# Antibody replacements at the surface of a bacterial 8-oxo-dGTP diphosphatase

The antibody Fv followed here covered a mixed surface on a bacterial 8-oxo-dGTP diphosphatase. Strands offered both hydrophobic and polar side chains, while two helices and nearby loops added charges and further nonpolar patches. All structures and outcomes described are computational predictions rather than laboratory measurements.

Target sequence: MNQRIEVVGAVIVKEGKVLCTQRSVTMRLPHKWEFPGGKVEAGETLKEALVREIKEELDCVIQVNEKITRTEFDYTKSKIALNTFYCSLKGDDIELLEHEAMKWVAPKELLKLTWAPADIPTVRMIMRQMND

Starting design: VH: EVQLVQSGAEVKKPGSSVKVSCKASGGSFKNFTYSWVRQAPGQGLEWMGVIFPLSGETNYAQKFQGRVTITADESTSTAYMELSSLRSEDTAVYYCARKEFNVLQMTSVMYWGQGTLVTVSS VL: NFMLTQPHSVSESPGKTVTISCTRSSGGIEFNNVQWYQQRPGSAPTTVIYDNNKRPSGVPDRFSGSIDSSSNSASLTISGLKTEDEADYYCQSEDDRNDQDVFGGGTKLTVL

The predicted pose of the binder on its target:
């Protein structure tokens, strides 16, 4: 049985909207929407990994804030634990280095996107917490 | 405004269990996290565990794993901490604390209950 | 799996300034916000600084907080010391690897 892979994802909030990114054609689950992030590397904390991944993927610097949830999900080849956090931008510039598209989405509109399945629990938590 | 009101002081015998309540008012109960922190006489603050009521997730300090259970009841807006197999060194004031995260301001503020003295003696 | 180290006690005269340090043993101080709690004898802790440098409503602006990545530490600074500031002060930060809160050992502030 493979060990569960720790993964992080950033829910970047700006002006009450959430940054959503679309997976490229070369990724698993192509064209699905996700929160940007990636695998935690040896020696990193979750927040360290998230800052690194967002710099690599979006060429921006974030402040990592409160944890949203931990979602365990079993894919065919791997088991993951997706740890999601609310984040804010420290600057205004975002450059998509890996993703196909991005969209700033109001929380009440999030379920109009087609999400990667591991991200759905986080989407529902955002809708509960930010639609209040 | 936040108010966390804890149950009253208890005197317990060694080997028994105690369950302390923490009733929250103000804001949405499920949207915040609830931690339990204890303080033995003359000692510092010792984190015991946390519950995230919206997801139901809990996490406990290793020292208390197997003896502590933290729960939440949304219908009464009450968090609970139960500590079993009590010993004299468990004599302490037990605090609940609520972390209020405001996603629009990206701020996180901790509010504390008044504390509950639990005395373990024969 | 890290510690927050505070001095055991500090003292200073009314009207002066005191700084209480809080050093993180591993992981970067900048990745997990630092809180400061004041606890007077017989009372519950209350928050005086959250998110490194912010004050809750009702906390005087003579309380300030900061972090320093080069020393991997946080500081609570209290200027214009008053006798009412005499209390125990605790720093706290998160172990995000284990989803746990970590408290410093506490600092007893005496105002002469």
């Amino acid at each position: 049985m493979n060990q569960r892979i720790e993964v992080v994802g950033a829910v970047i909030v700006k002006e009450g909207k959430v940054l959503c990114t679309q997976r490229s054609v070369t990724m698993r689950l192509p064209h699905k929407w996700e929160f940007p992030g990636g695998k935690v590397e040896a020696g990193e904390t979750l927040k360290e990994a998230l800052v690194r991944e967002i710099k690599e993927e979006l060429d921006c610097v974030i402040q990592v804030n409160e944890k949203i949830t931990r979602t365990e999900f079993d894919y065919t080849k791997s088991k993951i634990a997706l740890n999601t956090f609310y984040c804010s931008l420290k600057g205004d510039d975002i450059e998509l280095l890996e993703h196909e598209a991005m969209k700033w989405v109001a929380p009440k509109e999030l379920l109009k996107l087609t999400w990667a399945p591991a991200d759905i629990p986080t989407v529902r938590m955002i809708m509960r917490q930010m639609n209040d | 405004e936040v108010q966390l009101v804890q149950s009253g002081a208890e005197v317990k015998k060694p080997g028994s269990s105690v369950k302390v309540s923490c009733k929250a008012s103000g804001g949405s109960f499920k949207n915040f996290t609830y931690s339990w922190v204890r303080q033995a006489p003359g000692q510092g603050l010792e984190w015991m565990g946390v519950i995230f009521p919206l997801s139901g997730e809990t996490n406990y300090a290793q020292k208390f794993q197997g003896r502590v259970t933290i729960t939440a009841d949304e219908s009464t807006s009450t968090a609970y901490m139960e500590l079993s197999s009590l010993r004299s060194e468990d004599t302490a004031v037990y605090y609940c604390a609520r972390k209020e995260f405001n996603v629009l301001q990206m701020t996180s503020v901790m509010y504390w209950g008044q504390g509950t003295l639990v005395t373990v003696s024969s | 799996n890290f510690m927050l180290t505070q001095p055991h006690s500090v003292s200073e005269s009314p009207g002066k300034t005191v700084t209480i340090s809080c050093t993180r043993s591993s992981g970067g101080i900048e990745f997990n916000n630092v809180q400061w709690y004041q606890q007077r004898p017989g009372s519950a802790p209350t928050t005086v600084i959250y998110d490194n440098n912010k004050r809750p409503s009702g906390v005087p602006d003579r309380f300030s907080g900061s972090i320093d990545s080069s020393s991997n530490s946080a500081s609570l600074t209290i200027s214009g010391l008053k006798t009412e500031d005499e209390a125990d002060y605790y720093c706290q930060s998160e172990d995000d690897r284990n989803d746990q809160d970590v408290f410093g050992g506490g600092t007893k502030l005496t105002v002469l």

The prefixes H: and L: mark the binder's heavy and light chains, and unprefixed residues belong to the target. Numbering is sequential along each chain. Each round modified the current lead, which changed only when a variant ranked above it.

## Round 1

H:Leu104→Ile + L:Asp99→Glu gave predicted binding about equivalent to that of the starting design. H:Ile104 settled against Gly16 and Met130, where leucine had only grazed Gly16. L:Glu99 kept the salt bridge to Lys67 but lost the accompanying packing, so small gains and losses may have cancelled.

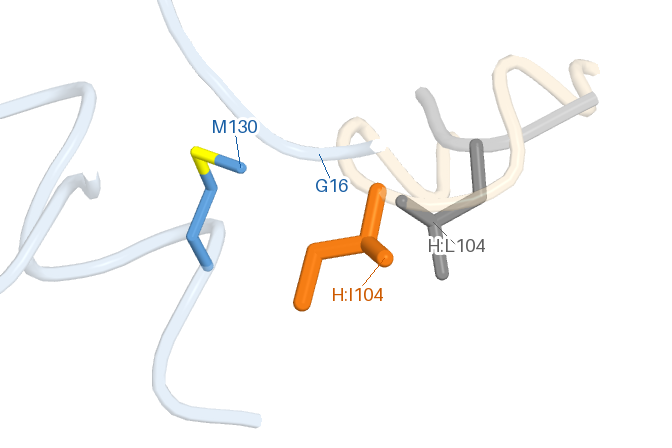
H:Leu104→Ile is shown near Gly16 and Met130, with the old side chain gray, the new one orange and target residues blue. The close-ups each come from a single predicted structure, whose polar contacts are dashed; the text follows the consensus of the predictions, so the two can differ.

## Round 2

Following H:Phe101→Glu + L:Asn33→Leu + L:Asp99→Ile, predicted affinity fell far below the current lead's. No reliable pose emerged. H:Phe101 had rested against Asn65, Glu66 and Tyr86, so glutamate there may have been repelled by Glu66. Isoleucine also could not reproduce the salt bridge from L:Asp99 to Lys67.

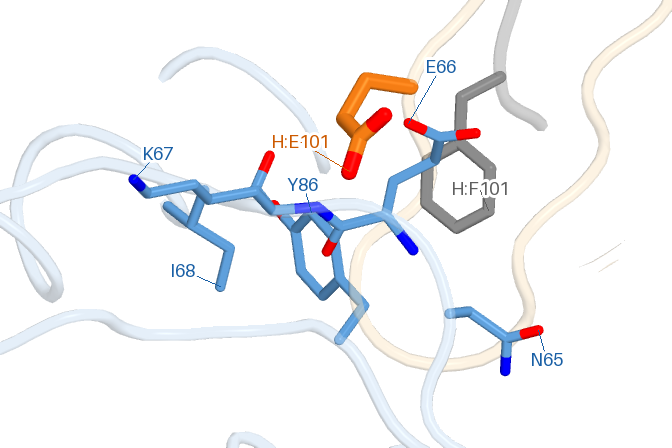
H:Phe101→Glu is overlaid on the earlier pose beside Asn65, Glu66 and Tyr86.

## Round 3

The H:Leu104→Asp + H:Ser108→Asp + L:Arg97→Gln variant was predicted to perform far worse than the current lead. Its placement was uncertain. H:Leu104 and L:Arg97 had made only glancing contacts, but H:Ser108 had hydrogen-bonded to Glu66. Exchanging that hydroxyl for a carboxylate plausibly brought like charges together.

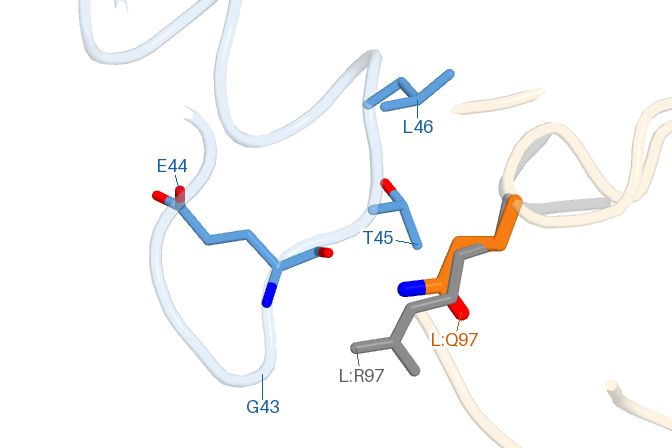
L:Arg97→Gln is overlaid on the earlier pose near Glu44, Thr45 and Leu46.

## Round 4

H:Met106→Asp + L:Asp96→Ser + L:Arg97→Tyr produced much looser predicted binding than the current lead. The complex could not be modelled confidently. H:Met106 had nestled among Val13, Asn65, Tyr86, Cys87 and Ser88, where burying a charge would probably be costly. The hydrogen bonds from L:Asp96 to the backbone of Leu46 and Lys47 were also at risk.

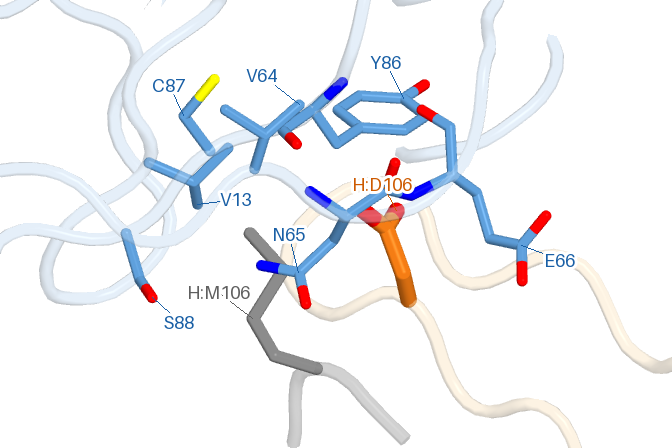
H:Met106→Asp is overlaid on the earlier pose among Val13, Asn65, Tyr86 and Cys87.

## Round 5

After H:Asn31→Asp + H:Val103→Ala, computed affinity stayed near the current lead's. H:Asp31 traded a hydrogen bond to Asp132 for a salt bridge to Arg128. The smaller H:Ala103 still reached Tyr86 and Met130 and also met Gln129. The starting design remained the lead.

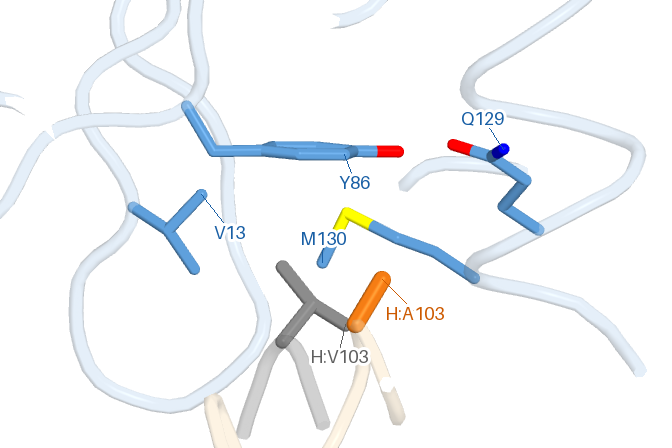
H:Val103→Ala is shown with Val13, Tyr86, Gln129 and Met130.

## Round 6

The H:Ser55→Ile + L:Asn32→Asp variant fared far worse in the predictions than the current lead. It had no dependable pose. H:Ser55 had only brushed Met125, while L:Asn32 had hydrogen-bonded to Lys47. Aspartate beside lysine looks attractive, so the earlier contacts did not explain this result.

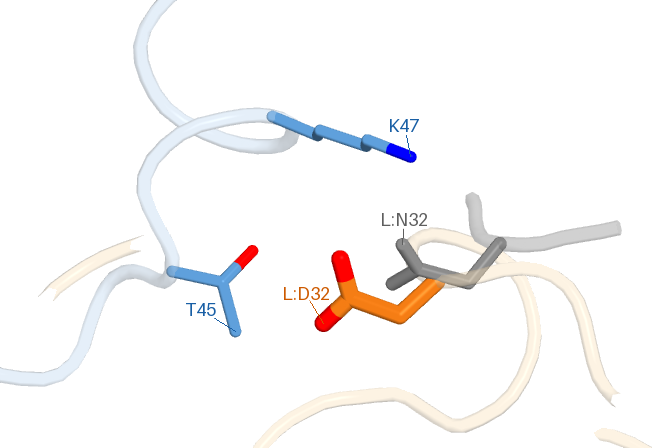
L:Asn32→Asp is shown beside Thr45 and Lys47.

## Round 7

H:Val103→Ile + L:Arg97→Phe produced tighter predicted binding than the current lead, and both replacements were carried forward. Isoleucine, one carbon larger, kept Tyr86 and Met130 and added Val13 and Gln129. L:Phe97 lay against Glu6 and Leu46, where arginine had only skimmed Glu44. Elsewhere, H:Lys30 gained a hydrogen bond to the Asn131 backbone. Fuller packing may have helped, though neither replacement was tested alone.

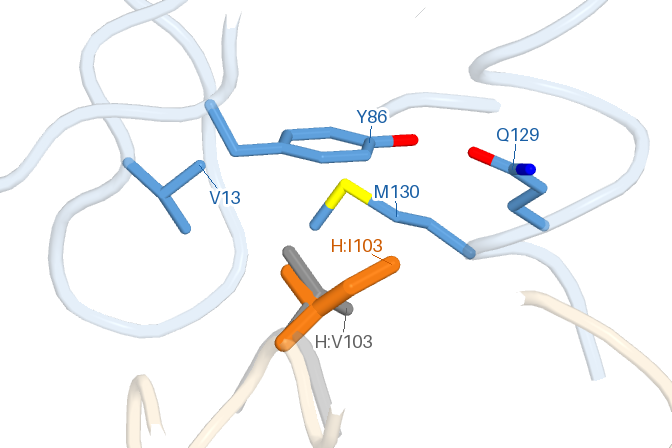
H:Val103→Ile is shown with Val13, Tyr86, Gln129 and Met130.

## Round 8

With H:Asn31→Tyr + H:Glu57→Thr + L:Phe31→Leu, modelled affinity dropped sharply relative to the current lead. L:Phe31 had spanned Lys47, Glu48 and Val51, whereas leucine reached only Glu48. H:Tyr31 lost the hydrogen bond that asparagine made to Gln129 in the lead, and the pose shifted. Either loss could have contributed, while H:Glu57 had scarcely engaged the target.

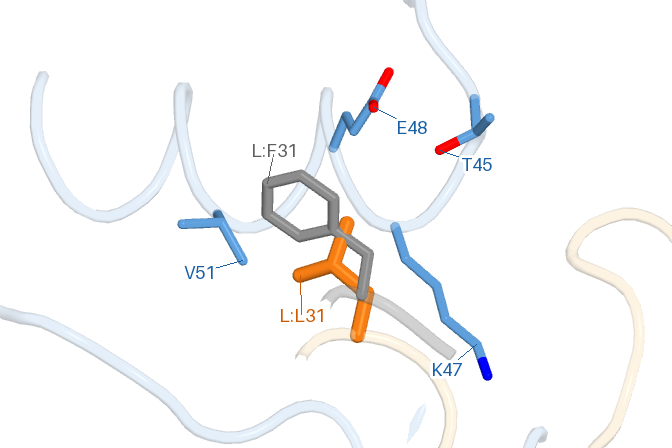
L:Phe31→Leu is shown against Lys47, Glu48 and Val51.

## Round 9

The L:Gly28→Arg + L:Phe31→Asn variant was computed to bind far more weakly than the current lead. It could not be placed reliably. Small, polar asparagine was probably a poor substitute for a ring covering the helix, and any attraction between L:Arg28 and Glu48 apparently did not compensate.

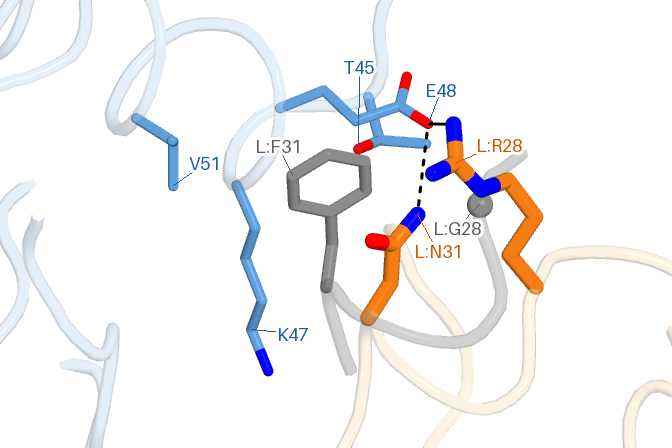
L:Gly28→Arg + L:Phe31→Asn are shown near Lys47, Glu48 and Val51.

## Round 10

H:Phe101→His + L:Phe31→Tyr gave much looser modelled binding than the current lead. Tyrosine preserved the contacts with Lys47, Glu48 and Val51, but histidine kept only Glu66, losing Asn65 and Tyr86. That suggested a cost from the smaller, more polar ring, although a penalty from the tyrosine hydroxyl could not be excluded.

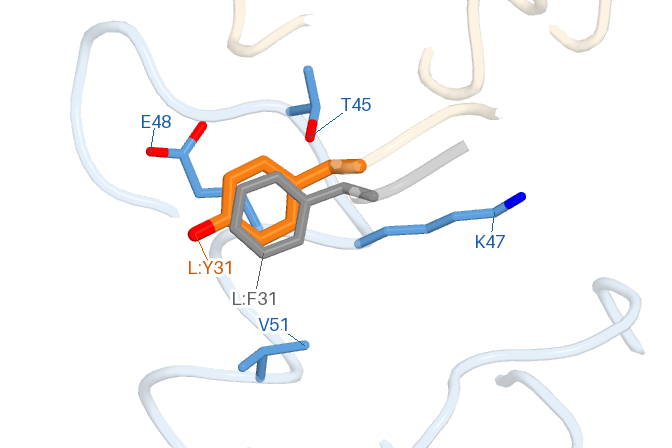
L:Phe31→Tyr is shown against Lys47, Glu48 and Val51.

## Round 11

Following H:Met106→Thr + L:Phe31→Glu, predicted affinity decreased steeply from the current lead's. No convincing pose was found. Short, branched threonine probably could not match methionine's reach across the strands, and L:Glu31 would have put a negative charge near Glu48.

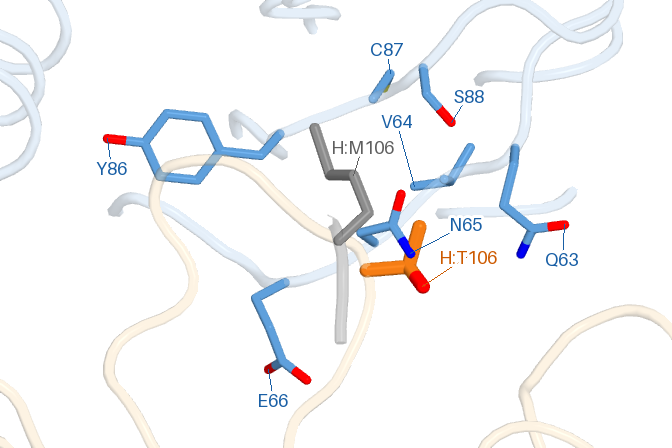
H:Met106→Thr is overlaid on the earlier pose near Asn65, Tyr86, Cys87 and Ser88.

## Round 12

The L:Asn32→His + L:Asn52→Ser variant was predicted to outperform the current lead and took its place. L:His32 leaned on Thr45 and Lys47, hydrogen-bonding to Thr45 where asparagine had bonded to Lys47. The L:Gly28 backbone gained a hydrogen bond to Glu48, while L:Glu94 lost its salt bridge to Lys47. Neither L:Asn52 nor L:Ser52 made steady target contact, but an indirect contribution remained possible.

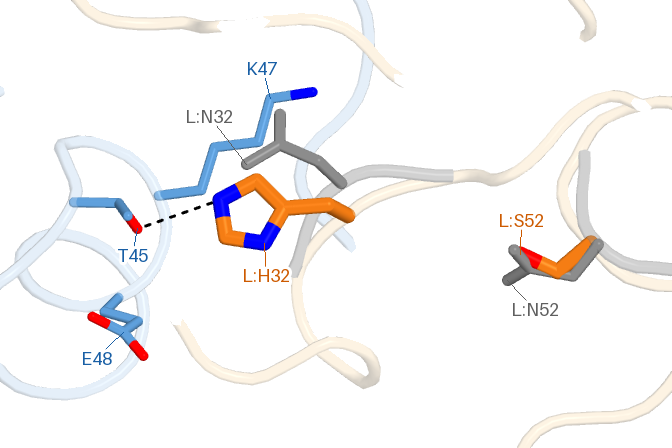
L:Asn32→His + L:Asn52→Ser are shown with Thr45, Lys47 and Glu48.

## Round 13

H:Ser108→Thr + L:His32→Tyr + L:Glu94→Asp produced far looser computed binding than the current lead. Local contacts offered little explanation: H:Thr108 still bonded to Glu66, L:Tyr32 still bonded to Thr45, and L:Asp94 sat near the like-charged Glu66, as glutamate had. Farther away, H:Lys30 and H:Asn31 lost hydrogen bonds to the target backbone, hinting at a subtly disturbed fit.

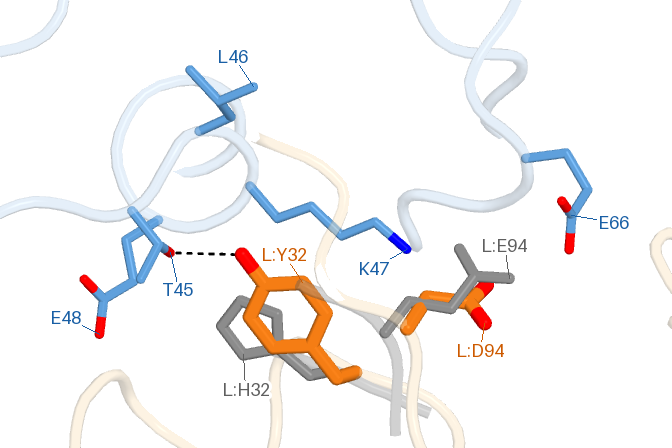
L:His32→Tyr + L:Glu94→Asp are shown with Thr45, Lys47 and Glu66.

## Round 14

After H:Phe29→Ser + H:Glu57→Thr + L:Phe97→Arg, predicted affinity rose above the current lead's, and all three were kept. The restored arginine gave up Glu6 but hydrogen-bonded to the Glu44 backbone and lay along Thr45 and Leu46. It did more than in the starting design, perhaps because its surroundings had changed. Neither heavy-chain position contacted the target steadily before or after, although both could have acted indirectly.

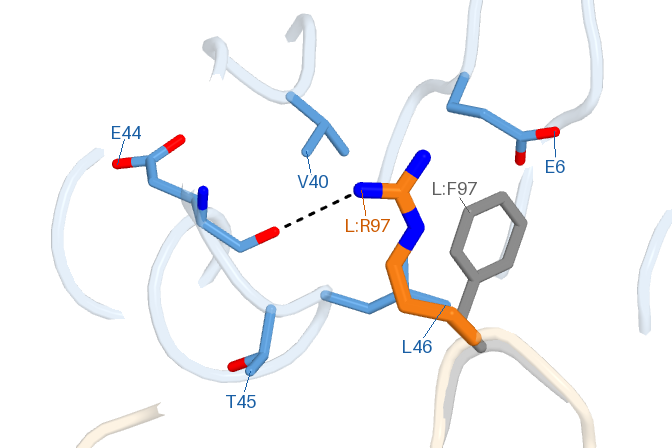
L:Phe97→Arg is shown near Glu6, Glu44, Thr45 and Leu46.

## The resulting design

The round 14 variant was the best overall, with predicted binding far better than at the start. It carried H:Phe29→Ser + H:Glu57→Thr + H:Val103→Ile + L:Asn32→His + L:Asn52→Ser, and its interface was modelled with confidence.

Final design: VH: EVQLVQSGAEVKKPGSSVKVSCKASGGSSKNFTYSWVRQAPGQGLEWMGVIFPLSGTTNYAQKFQGRVTITADESTSTAYMELSSLRSEDTAVYYCARKEFNILQMTSVMYWGQGTLVTVSS VL: NFMLTQPHSVSESPGKTVTISCTRSSGGIEFHNVQWYQQRPGSAPTTVIYDSNKRPSGVPDRFSGSIDSSSNSASLTISGLKTEDEADYYCQSEDDRNDQDVFGGGTKLTVL

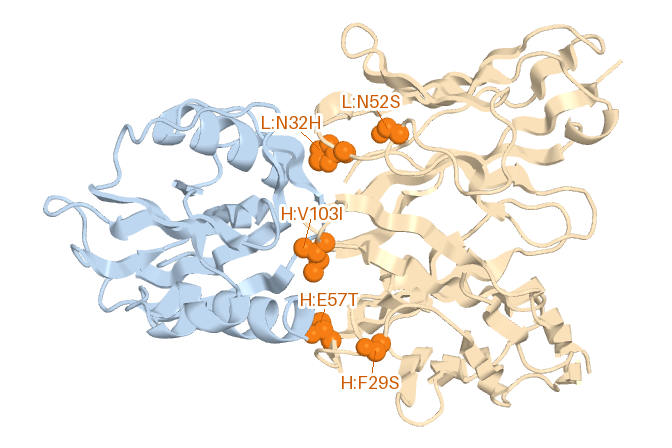
The final complex is shown with the target pale blue, the binder pale orange and side chains that differ from the start as orange spheres.

## What this target wants

Over the strands and neighbouring Met130, the predictions favored hydrophobic side chains: aromatic H:Phe101, branched H:Ile103 and long, flexible H:Met106. Polar partners accompanied them, with H:Lys99 and H:Ser108 engaging Glu66 and L:Asp99 pairing with Lys67. H:Leu54 covered the helix bearing Met125 and Arg128.

Along Glu44 to Val51, the favored arrangement used L:Phe31 for packing, L:His32 for a hydrogen bond to Thr45, and L:Asp96 and L:Arg97 to hold the target backbone.

The predictions disfavored every variant that replaced H:Phe101, H:Met106 or L:Phe31, or that added negative charge to CDR-H3 or CDR-L1. Because replacements always came in groups, these are positions to treat cautiously rather than individually proven requirements.